Changing a minibinder against a putative viral nuclease

The target is a putative PD-(D/E)XK nuclease superfamily protein from a viral metagenome.

Target sequence: MEELTFDKKTHRYKLAGVVIPSVTQIIREAGLTNLDWIDKELLEAKADLGKKTHSATELYDKGTLDIEKLHPILKAYLNSWIKFRTDYNFIPTEIELQLFHSPYRYAGRIDRVGLLDKDLAIVEIKSGTIQKTNAIQTAGYSELYNYNKKKSKQIKRRMAVYLSPDNYKIEEHKNRDDISVFYASLTIYNFKRGAK

Starting binder sequence: MTLLEKLQKQLDNRENLTEEQALELAHLFTIAAATEPTTEEDKAQKRELVEQFKELLSKFGEVTVSETENGVRLEFKKDENSISFEIVGLN

In silico complex, binder last:
């Protein structure tokens, strides 16, 4: 059994001592996203909001959030997450789940696995606008979760939830070709990087 | 430079913005407006940016601007899709 290690300081995964890419790194390095045209400080502000929103939703779902100390804008985003959970009766069973794919040598952190109605689903939490690459991300996570599980335990649905202040939008990812795009991205990543 | 000034530069220097890029900048406007303290000078800049984003996004779809308790809401509608951007710190 190969040993997975995680360096909290660098947020890097190593499998048997070799750094392996994350789902989002694979997608970015394949050229499916390009943010180079945006001012770096604007991007940093966006990233900070996203990180804080993810932390707030995580602590809320775990029952450990001190909502009284939450900044008003983060509270507005959190309200949108709570509204989604109520409206869709979403029951998270895994929160910020870290996994690796042993044969394909990649890792990821899945925002939520849980129940949408009777179906086991991946739910990705976004604090931005709808982007086509999010479907590729949830496909990569679905493969990451499913590859070593029997069919009755596998993810059936993939969804992105786009939070805005006091509201949300959902996008369910149903395209069977999404996984092929993810695999093409992994192939491009490996060609460019020479990853082991 | 403030985040609003950086955003203004991005808007001034982009002649060939796609719909996706325009929407991304509009989202960044929401963040910049919420992140920085608001002076009276910043309110004028925010109002000007609201008009510039209204003009920019109108190239791609229908845009409405409505007042909210703490600012304005830009709503972009194309086909059956609608996206809202809440710009705080204008009141």
């Amino acid at each position: 059994m190969e040993e997975l290690t995680f360096d909290k300081k660098t947020h890097r995964y190593k499998l048997a001592g070799v750094v392996i890419p994350s789902v989002t790194q694979i997608i970015r390095e394949a050229g499916l996203t390009n943010l180079d045209w945006i001012d770096k400080e604007l991007l940093e502000a966006k990233a900070d909001l996203g990180k804080k929103t993810h932390s707030a939703t995580e602590l809320y779902d775990k029952g450990t959030l001190d909502i009284e100390k939450l900044h008003p804008i983060l509270k507005a985003y959190l309200n949108s997450w709570i509204k989604f959970r109520t409206d869709y009766n979403f029951i998270p069973t895994e929160i910020e789940l870290q996994l690796f794919h042993s044969p394909y040598r990649y890792a990821g952190r899945i925002d939520r696995v849980g129940l949408l109605d009777k179906d086991l689903a991946i739910v990705e939490i976004k604090s931005g606008t709808i982007q086509k690459t999010n479907a590729i991300q949830t496909a990569g996570y679905s493969e990451l979760y499913n590859y070593n599980k029997k069919k009755s335990k596998q993810i059936k649905r993939r969804m992105a939830v786009y939070l805005s202040p006091d509201n949300y939008k959902i996008e369910e990812h149903k395209n069977r070709d999404d996984i092929s795009v993810f695999y093409a991205s992994l192939t491009i990543y490996n060609f460019k990087r020479g990853a082991k | 430079m403030t985040l609003l000034e950086k955003l203004q530069k991005q808007l001034d220097n982009r002649e060939n913005l796609t719909e996706e890029q325009a929407l991304e900048l509009a989202h960044l406007f929401t963040i910049a407006a919420a992140t920085e303290p608001t002076t009276e000078e910043d309110k004028a800049q925010k109002r000007e940016l609201v008009e510039q984003f209204k003009e920019l996004l109108s190239k791609f779809g229908e845009v409405t601007v409505s007042e909210t308790e703490n600012g304005v809401r830009l709503e972009f509608k194309k086909d059956e899709n609608s996206i809202s951007f809440e710009i705080v710190g204008l009141n």

Every structure here is a prediction, and every verdict on binding is computed from those structures rather than measured.

1. With the starting binder as the template, what comes of changing glutamate 24 to aspartate and isoleucine 31 to leucine? Result: The predicted effect is strongly negative. In helix 2, the shorter Asp24 gives up the target's Ile38, Lys46 and Gln131, keeping Trp37 and gaining a hydrogen bond to Thr129. Leu31 still meets target Ala45 and Leu49 but also loses Lys46. Both changes preserve chemical character, which suggests that reach and shape matter here.

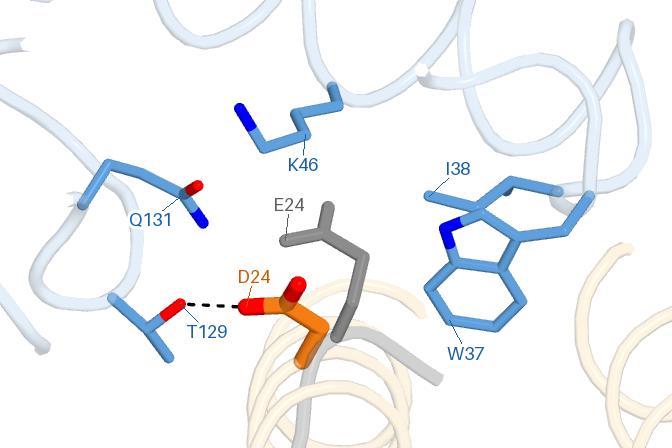
Glutamate 24 to aspartate near target Trp37, Lys46 and Thr129, with the old side chain gray, the new one orange and target residues blue. These views use one predicted model apiece and draw its polar contacts as dashes; only those that persist from model to model count as bonds in the text.

2. How does the binder respond to glutamine 10 to threonine and leucine 25 to aspartate? Result: This mutant scores far below the template and cannot be placed reliably on the target. Gln10 in helix 1 normally hydrogen-bonds to the backbone of target Trp37 and Asp39, while Leu25 in helix 2 rests against that tryptophan. Threonine may be too short for those bonds, and aspartate is probably a poor neighbour for the aromatic ring.

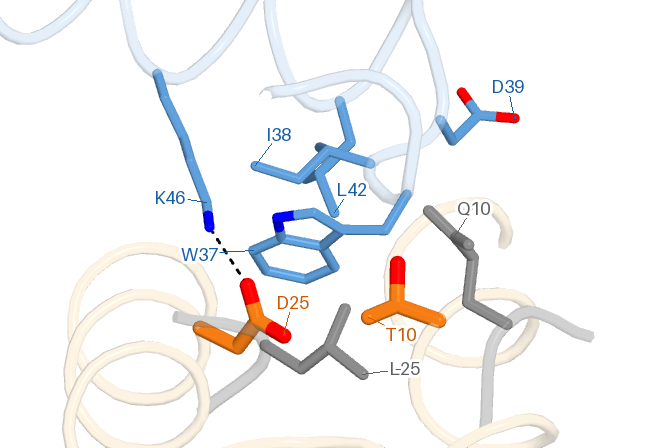
Glutamine 10 to threonine and leucine 25 to aspartate, beside target Trp37, Ile38 and Asp39.

3. What about alanine 32 to tyrosine with phenylalanine 85 to tyrosine? Result: The modelled interface deteriorates sharply. Tyr32 in helix 2 reaches target Leu42 and Ala45, where alanine only grazes Leu42. In strand 3, however, Tyr85 loses phenylalanine's contact with target Thr129, and several helix contacts disappear. Extra bulk may shift the binder, or the hydroxyl at 85 may fit poorly.

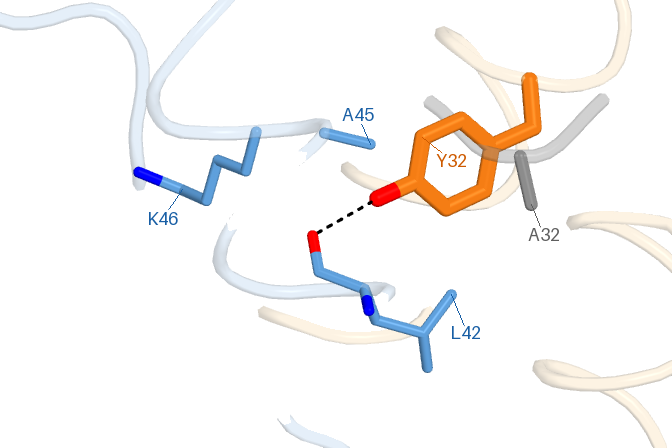
Alanine 32 to tyrosine, with target Leu42, Ala45 and Lys46.

4. What follows from leucine 3 to isoleucine and leucine 17 to tryptophan? Result: By the model, the mutant is much less likely to bind. Trp17, in a loop, gains contact with target Trp37. Yet Ile3 in helix 1 only brushes target Leu42, whereas leucine lies against both Glu41 and Leu42, and binder Lys6 loses its salt bridge to target Asp39. A less well seated first helix may outweigh the new aromatic contact.

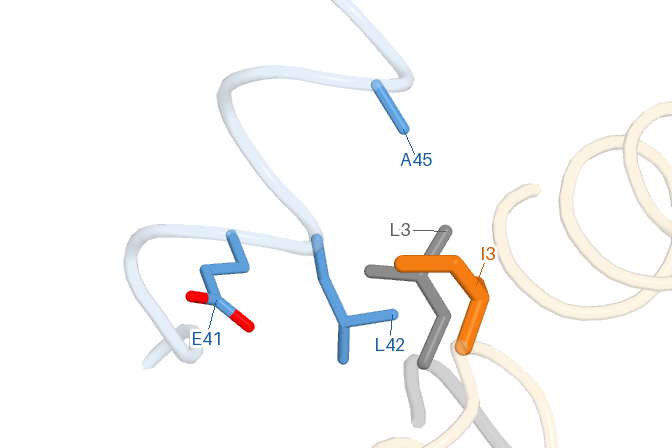
Leucine 3 to isoleucine, with target Glu41, Leu42 and Ala45.

5. How do lysine 6 to arginine, histidine 27 to asparagine and glutamate 86 to proline fare? Result: The modelled interface improves, and this mutant becomes the template. Arg6 keeps the salt bridge to target Asp39, loses the one to Glu41 and adds contact with Leu42. Asn27 only skims the target's Lys46, Ser127 and Gly128, which histidine engages. Unlike glutamate, Pro86 in strand 3 settles against target Pro165 and Asp166, which also gain binder Thr30 and Arg73 as respective partners. Removing a negative charge near Asp166 plausibly helps, though no change is tested alone.

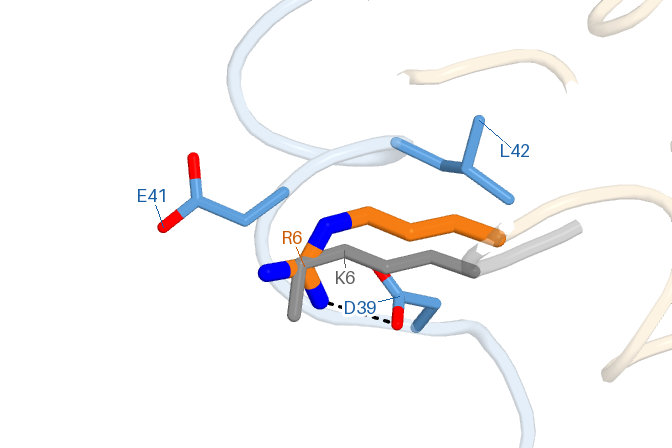
Lysine 6 to arginine, with target Asp39, Glu41 and Leu42.

6. What happens with glutamine 10 to glycine, glutamine 21 to tyrosine and serine 82 to valine? Result: The predicted effect is strongly negative, with no dependable bound arrangement. Glycine has no side chain to bond with the backbone of target Trp37 and Asp39, and it tends to loosen helices. That is a plausible cause, but replacing Gln21, which touches target Trp37, or Ser82, near target Lys169, could contribute.

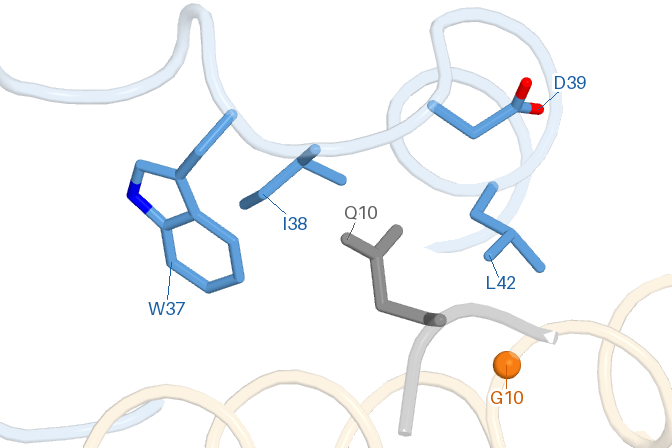
Glutamine 10 to glycine, with target Trp37, Ile38 and Asp39.

7. Where do glutamate 20 to serine and asparagine 27 to leucine leave the design? Result: It scores below the template. In helix 2, Ser20 loses only a faint contact with target Lys132, and Leu27 sits against target Gly128. Elsewhere, binder Thr30 and Phe85 part from target Pro165 and Thr129 respectively, so the local gain may come at the expense of the surrounding fit.

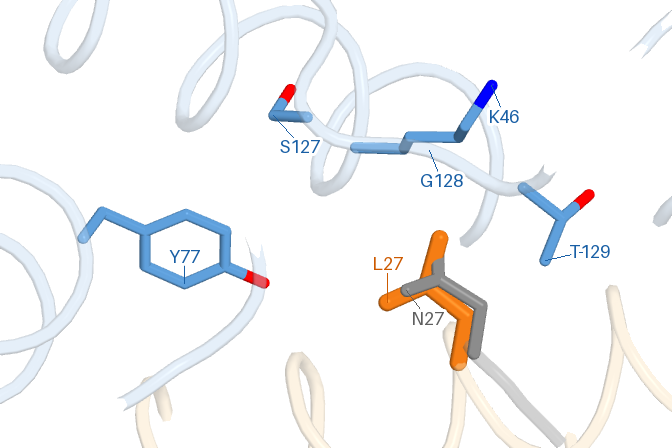
Asparagine 27 to leucine, with target Lys46, Ser127, Gly128 and Thr129.

8. What is the effect of leucine 7 to valine and asparagine 70 to aspartate? Result: The predicted effect is about neutral, and the template is kept. Valine in helix 1 touches target Leu42 as leucine does, and loop position 70 has no lasting target contact in either form. Some neighbouring contacts are exchanged, mostly around target Trp37, but a smaller hydrophobic residue seems acceptable at 7.

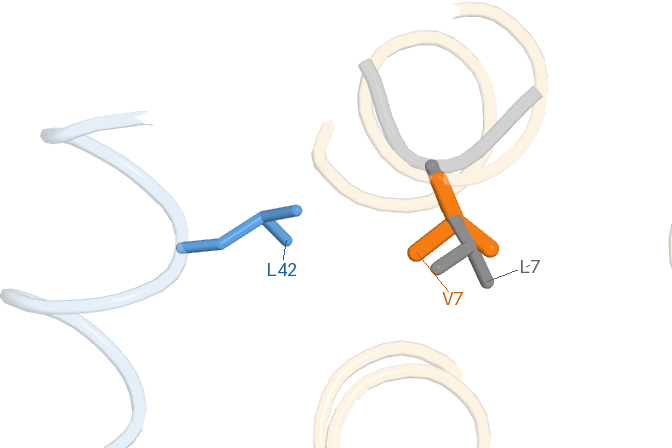
Leucine 7 to valine, beside target Leu42.

9. What comes of arginine 6 to lysine, asparagine 27 to aspartate and threonine 68 to serine? Result: The mutant scores far below the template. Lys6 regains its salt bridge to target Glu41, Asp27 forms one with target Lys46, and loop residue 68 stays out of the interface. Meanwhile, binder Leu3, Arg14 and Thr30 lose target Glu41, Trp37 and Pro165 respectively. These mixed shifts do not readily explain so large a drop.

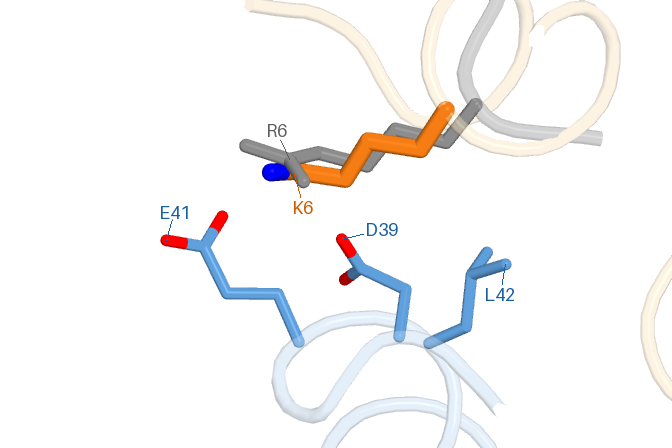
Arginine 6 to lysine, with target Asp39, Glu41 and Leu42.

10. How does threonine 30 to methionine with isoleucine 83 to asparagine fare? Result: The mutant is more likely to bind, by the model, and both changes enter the template. Met30 in helix 2 meets target Pro165, as threonine does, while Asn83 in strand 3 comes lightly into range of target Thr129 and Lys169. Flexible, nonpolar methionine may fit the proline ring better, but the contacts change too little to establish a cause.

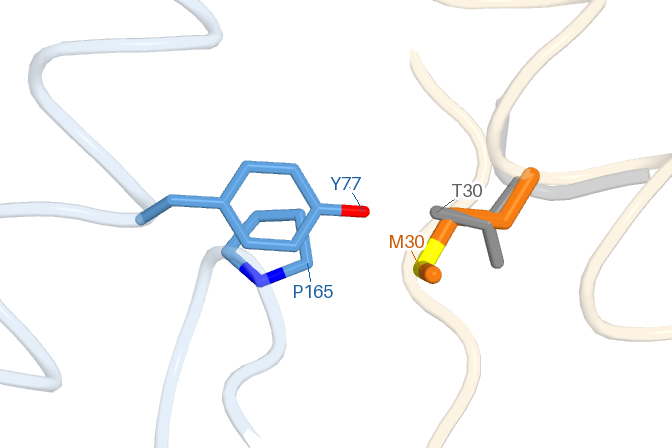
Threonine 30 to methionine, with target Tyr77 and Pro165.

11. What about methionine 30 to alanine and proline 86 to phenylalanine? Result: The modelled interface deteriorates. Both positions lose target Pro165, alanine presumably because it is too short. Phe86 also leaves target Asp166 and takes over Thr129 from binder Phe85, while the backbone hydrogen bond to target Lys169 passes from binder Ser82 to Asn83. This pattern suggests that strand 3 slips along the target.

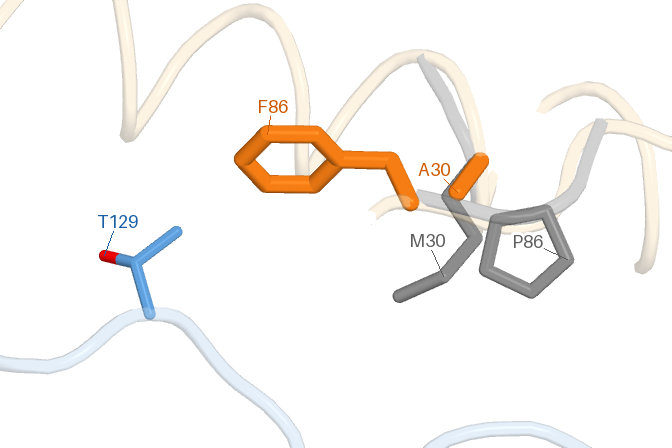
Proline 86 to phenylalanine and methionine 30 to alanine, with target Thr129 and the old binder overlaid on the new pose.

12. What follows from methionine 30 to asparagine and isoleucine 31 to methionine? Result: The predicted effect is negative. Asn30 trades contact with target Pro165 for a hydrogen bond to Tyr77. Met31 retains target Ala45, Lys46 and Leu49 and adds Leu42. The polar bond may not repay the lost nonpolar contact, or methionine may fit less snugly than the more rigid isoleucine.

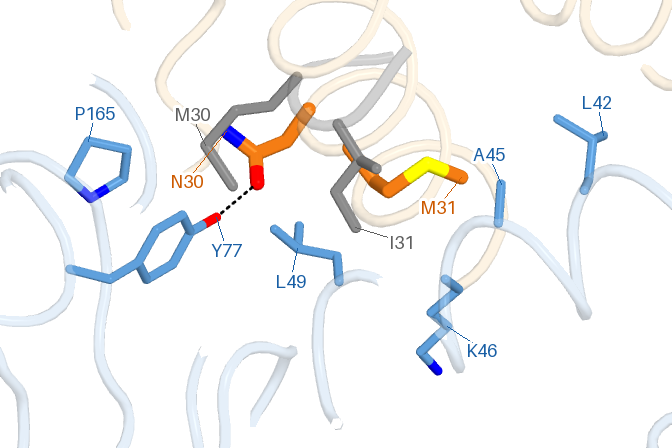
Isoleucine 31 to methionine and methionine 30 to asparagine, with target Ala45, Leu49, Tyr77 and Pro165.

13. How does the binder respond to leucine 7 to arginine, glutamate 24 to leucine and leucine 28 to phenylalanine? Result: The model finds it much less likely to bind and gives no trustworthy placement. In the template, Leu7 and Leu28 share target Leu42, Leu28 also meets target Ile38 and Lys46, and Glu24 pairs with that lysine. A charge at 7 or a bulky ring at 28 could disrupt this largely hydrophobic cluster, while the part played by Leu24 is unclear.

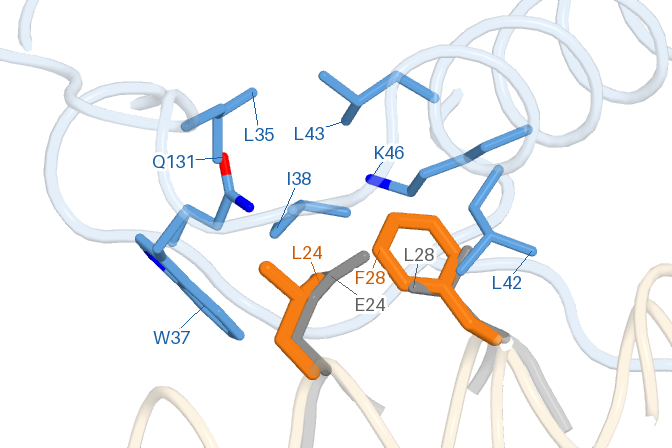
Glutamate 24 to leucine and leucine 28 to phenylalanine, with target Trp37, Ile38, Leu42 and Lys46.

14. What happens with glutamate 24 to methionine and asparagine 81 to aspartate? Result: This mutant scores above the template and replaces it. Met24 stays against target Trp37 while giving up the salt bridge to Lys46 and a hydrogen bond to Thr129, so neither appears essential. Asp81 in strand 3, like asparagine, only grazes target Lys169. Methionine may suit the aromatic ring, and aspartate may attract the lysine, but their contributions cannot be separated.

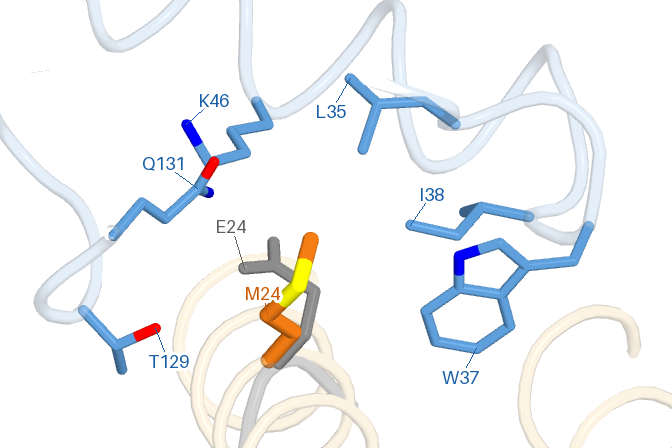
Glutamate 24 to methionine, with target Trp37, Lys46 and Thr129.

15. Where do glutamate 20 to aspartate, phenylalanine 85 to methionine and proline 86 to alanine leave the design? Result: It is less likely to bind, by the model. Asp20 loses faint contacts around target Gln131, Met85 lets go of target Thr129, and Ala86 hardly reaches target Pro165 and Asp166. Binder Ser84 also loses its hydrogen bond to that aspartate. Gains along the helices apparently fail to offset a looser strand 3.

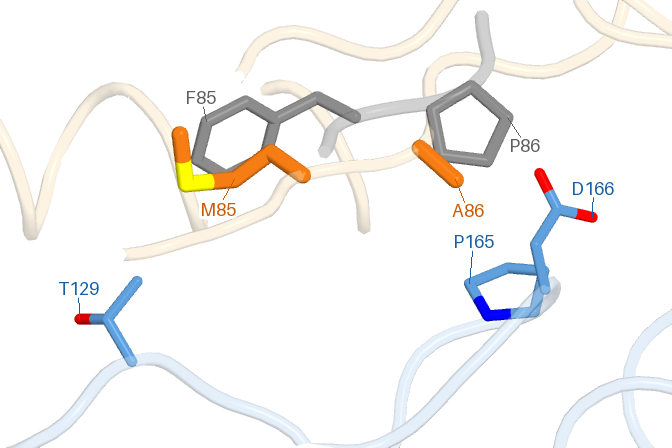
Proline 86 to alanine and phenylalanine 85 to methionine, with target Thr129, Pro165 and Asp166.

16. What is the effect of leucine 3 to lysine, asparagine 27 to glutamine and isoleucine 31 to lysine? Result: The modelled interface deteriorates greatly. Gln27 and Lys31 both hydrogen-bond to the backbone of target Ser127, but Lys31 loses target Ala45 and Lys46, and Lys3 loses target Glu41. Binder Ser84 and Pro86 also separate from target Asp166. Placing charges at two formerly hydrophobic positions probably costs more than the new bonds return.

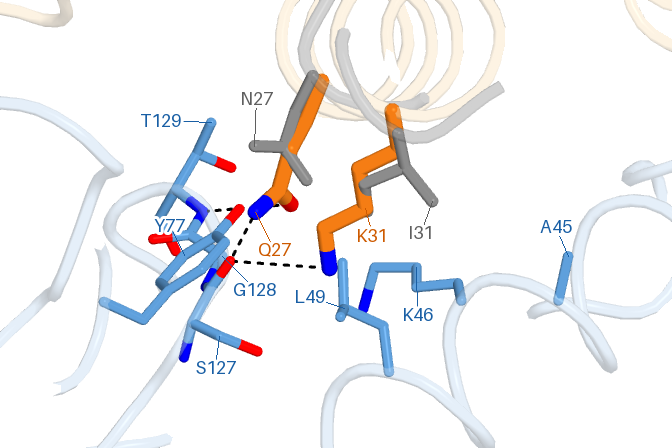
Isoleucine 31 to lysine and asparagine 27 to glutamine, with target Ala45, Leu49, Ser127 and Gly128.

The best design is mutant 14, which scores far above the start and has a confidently predicted interface. It carries Arg6, Asn27 and Pro86 from mutant 5, Met30 and Asn83 from mutant 10, and its own Met24 and Asp81.

Final binder sequence: MTLLERLQKQLDNRENLTEEQALMLANLFMIAAATEPTTEEDKAQKRELVEQFKELLSKFGEVTVSETENGVRLEFKKDEDSNSFPIVGLN

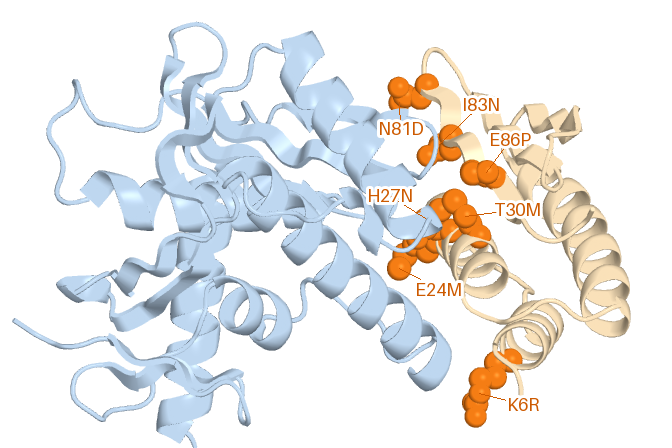
The whole final complex, with the target pale blue, the binder pale orange and side chains that differ from the start as orange spheres.

What does this target want from a binder? Along the target helix bearing Leu42, Ala45 and Leu49, the predictions favor aliphatic side chains: binder Leu3, Leu28 and Ile31, with leucine or valine at 7. At the adjoining target loop, they favor binder Gln10 bonding to the backbone, Arg6 pairing with target Asp39, and nonpolar Met24 and Leu25 against target Trp37.

On a second patch, the predictions favor nonpolar binder Met30 and Pro86 against target Pro165, and aromatic Phe85 against target Thr129. Polar links complete it, from binder Arg73 and Ser84 to target Asp166, and from the backbone of binder Ser82 to target Lys169.

Because every mutant combines changes, rules for single positions remain inferences. The predictions nevertheless argue against shortening binder Gln10, putting charges at 3, 7, 25 or 31, reshaping Ile31, or giving up the contacts of 30, 85 and 86. They favor preserving the fit across both patches over adding a salt bridge or hydrogen bond at its expense.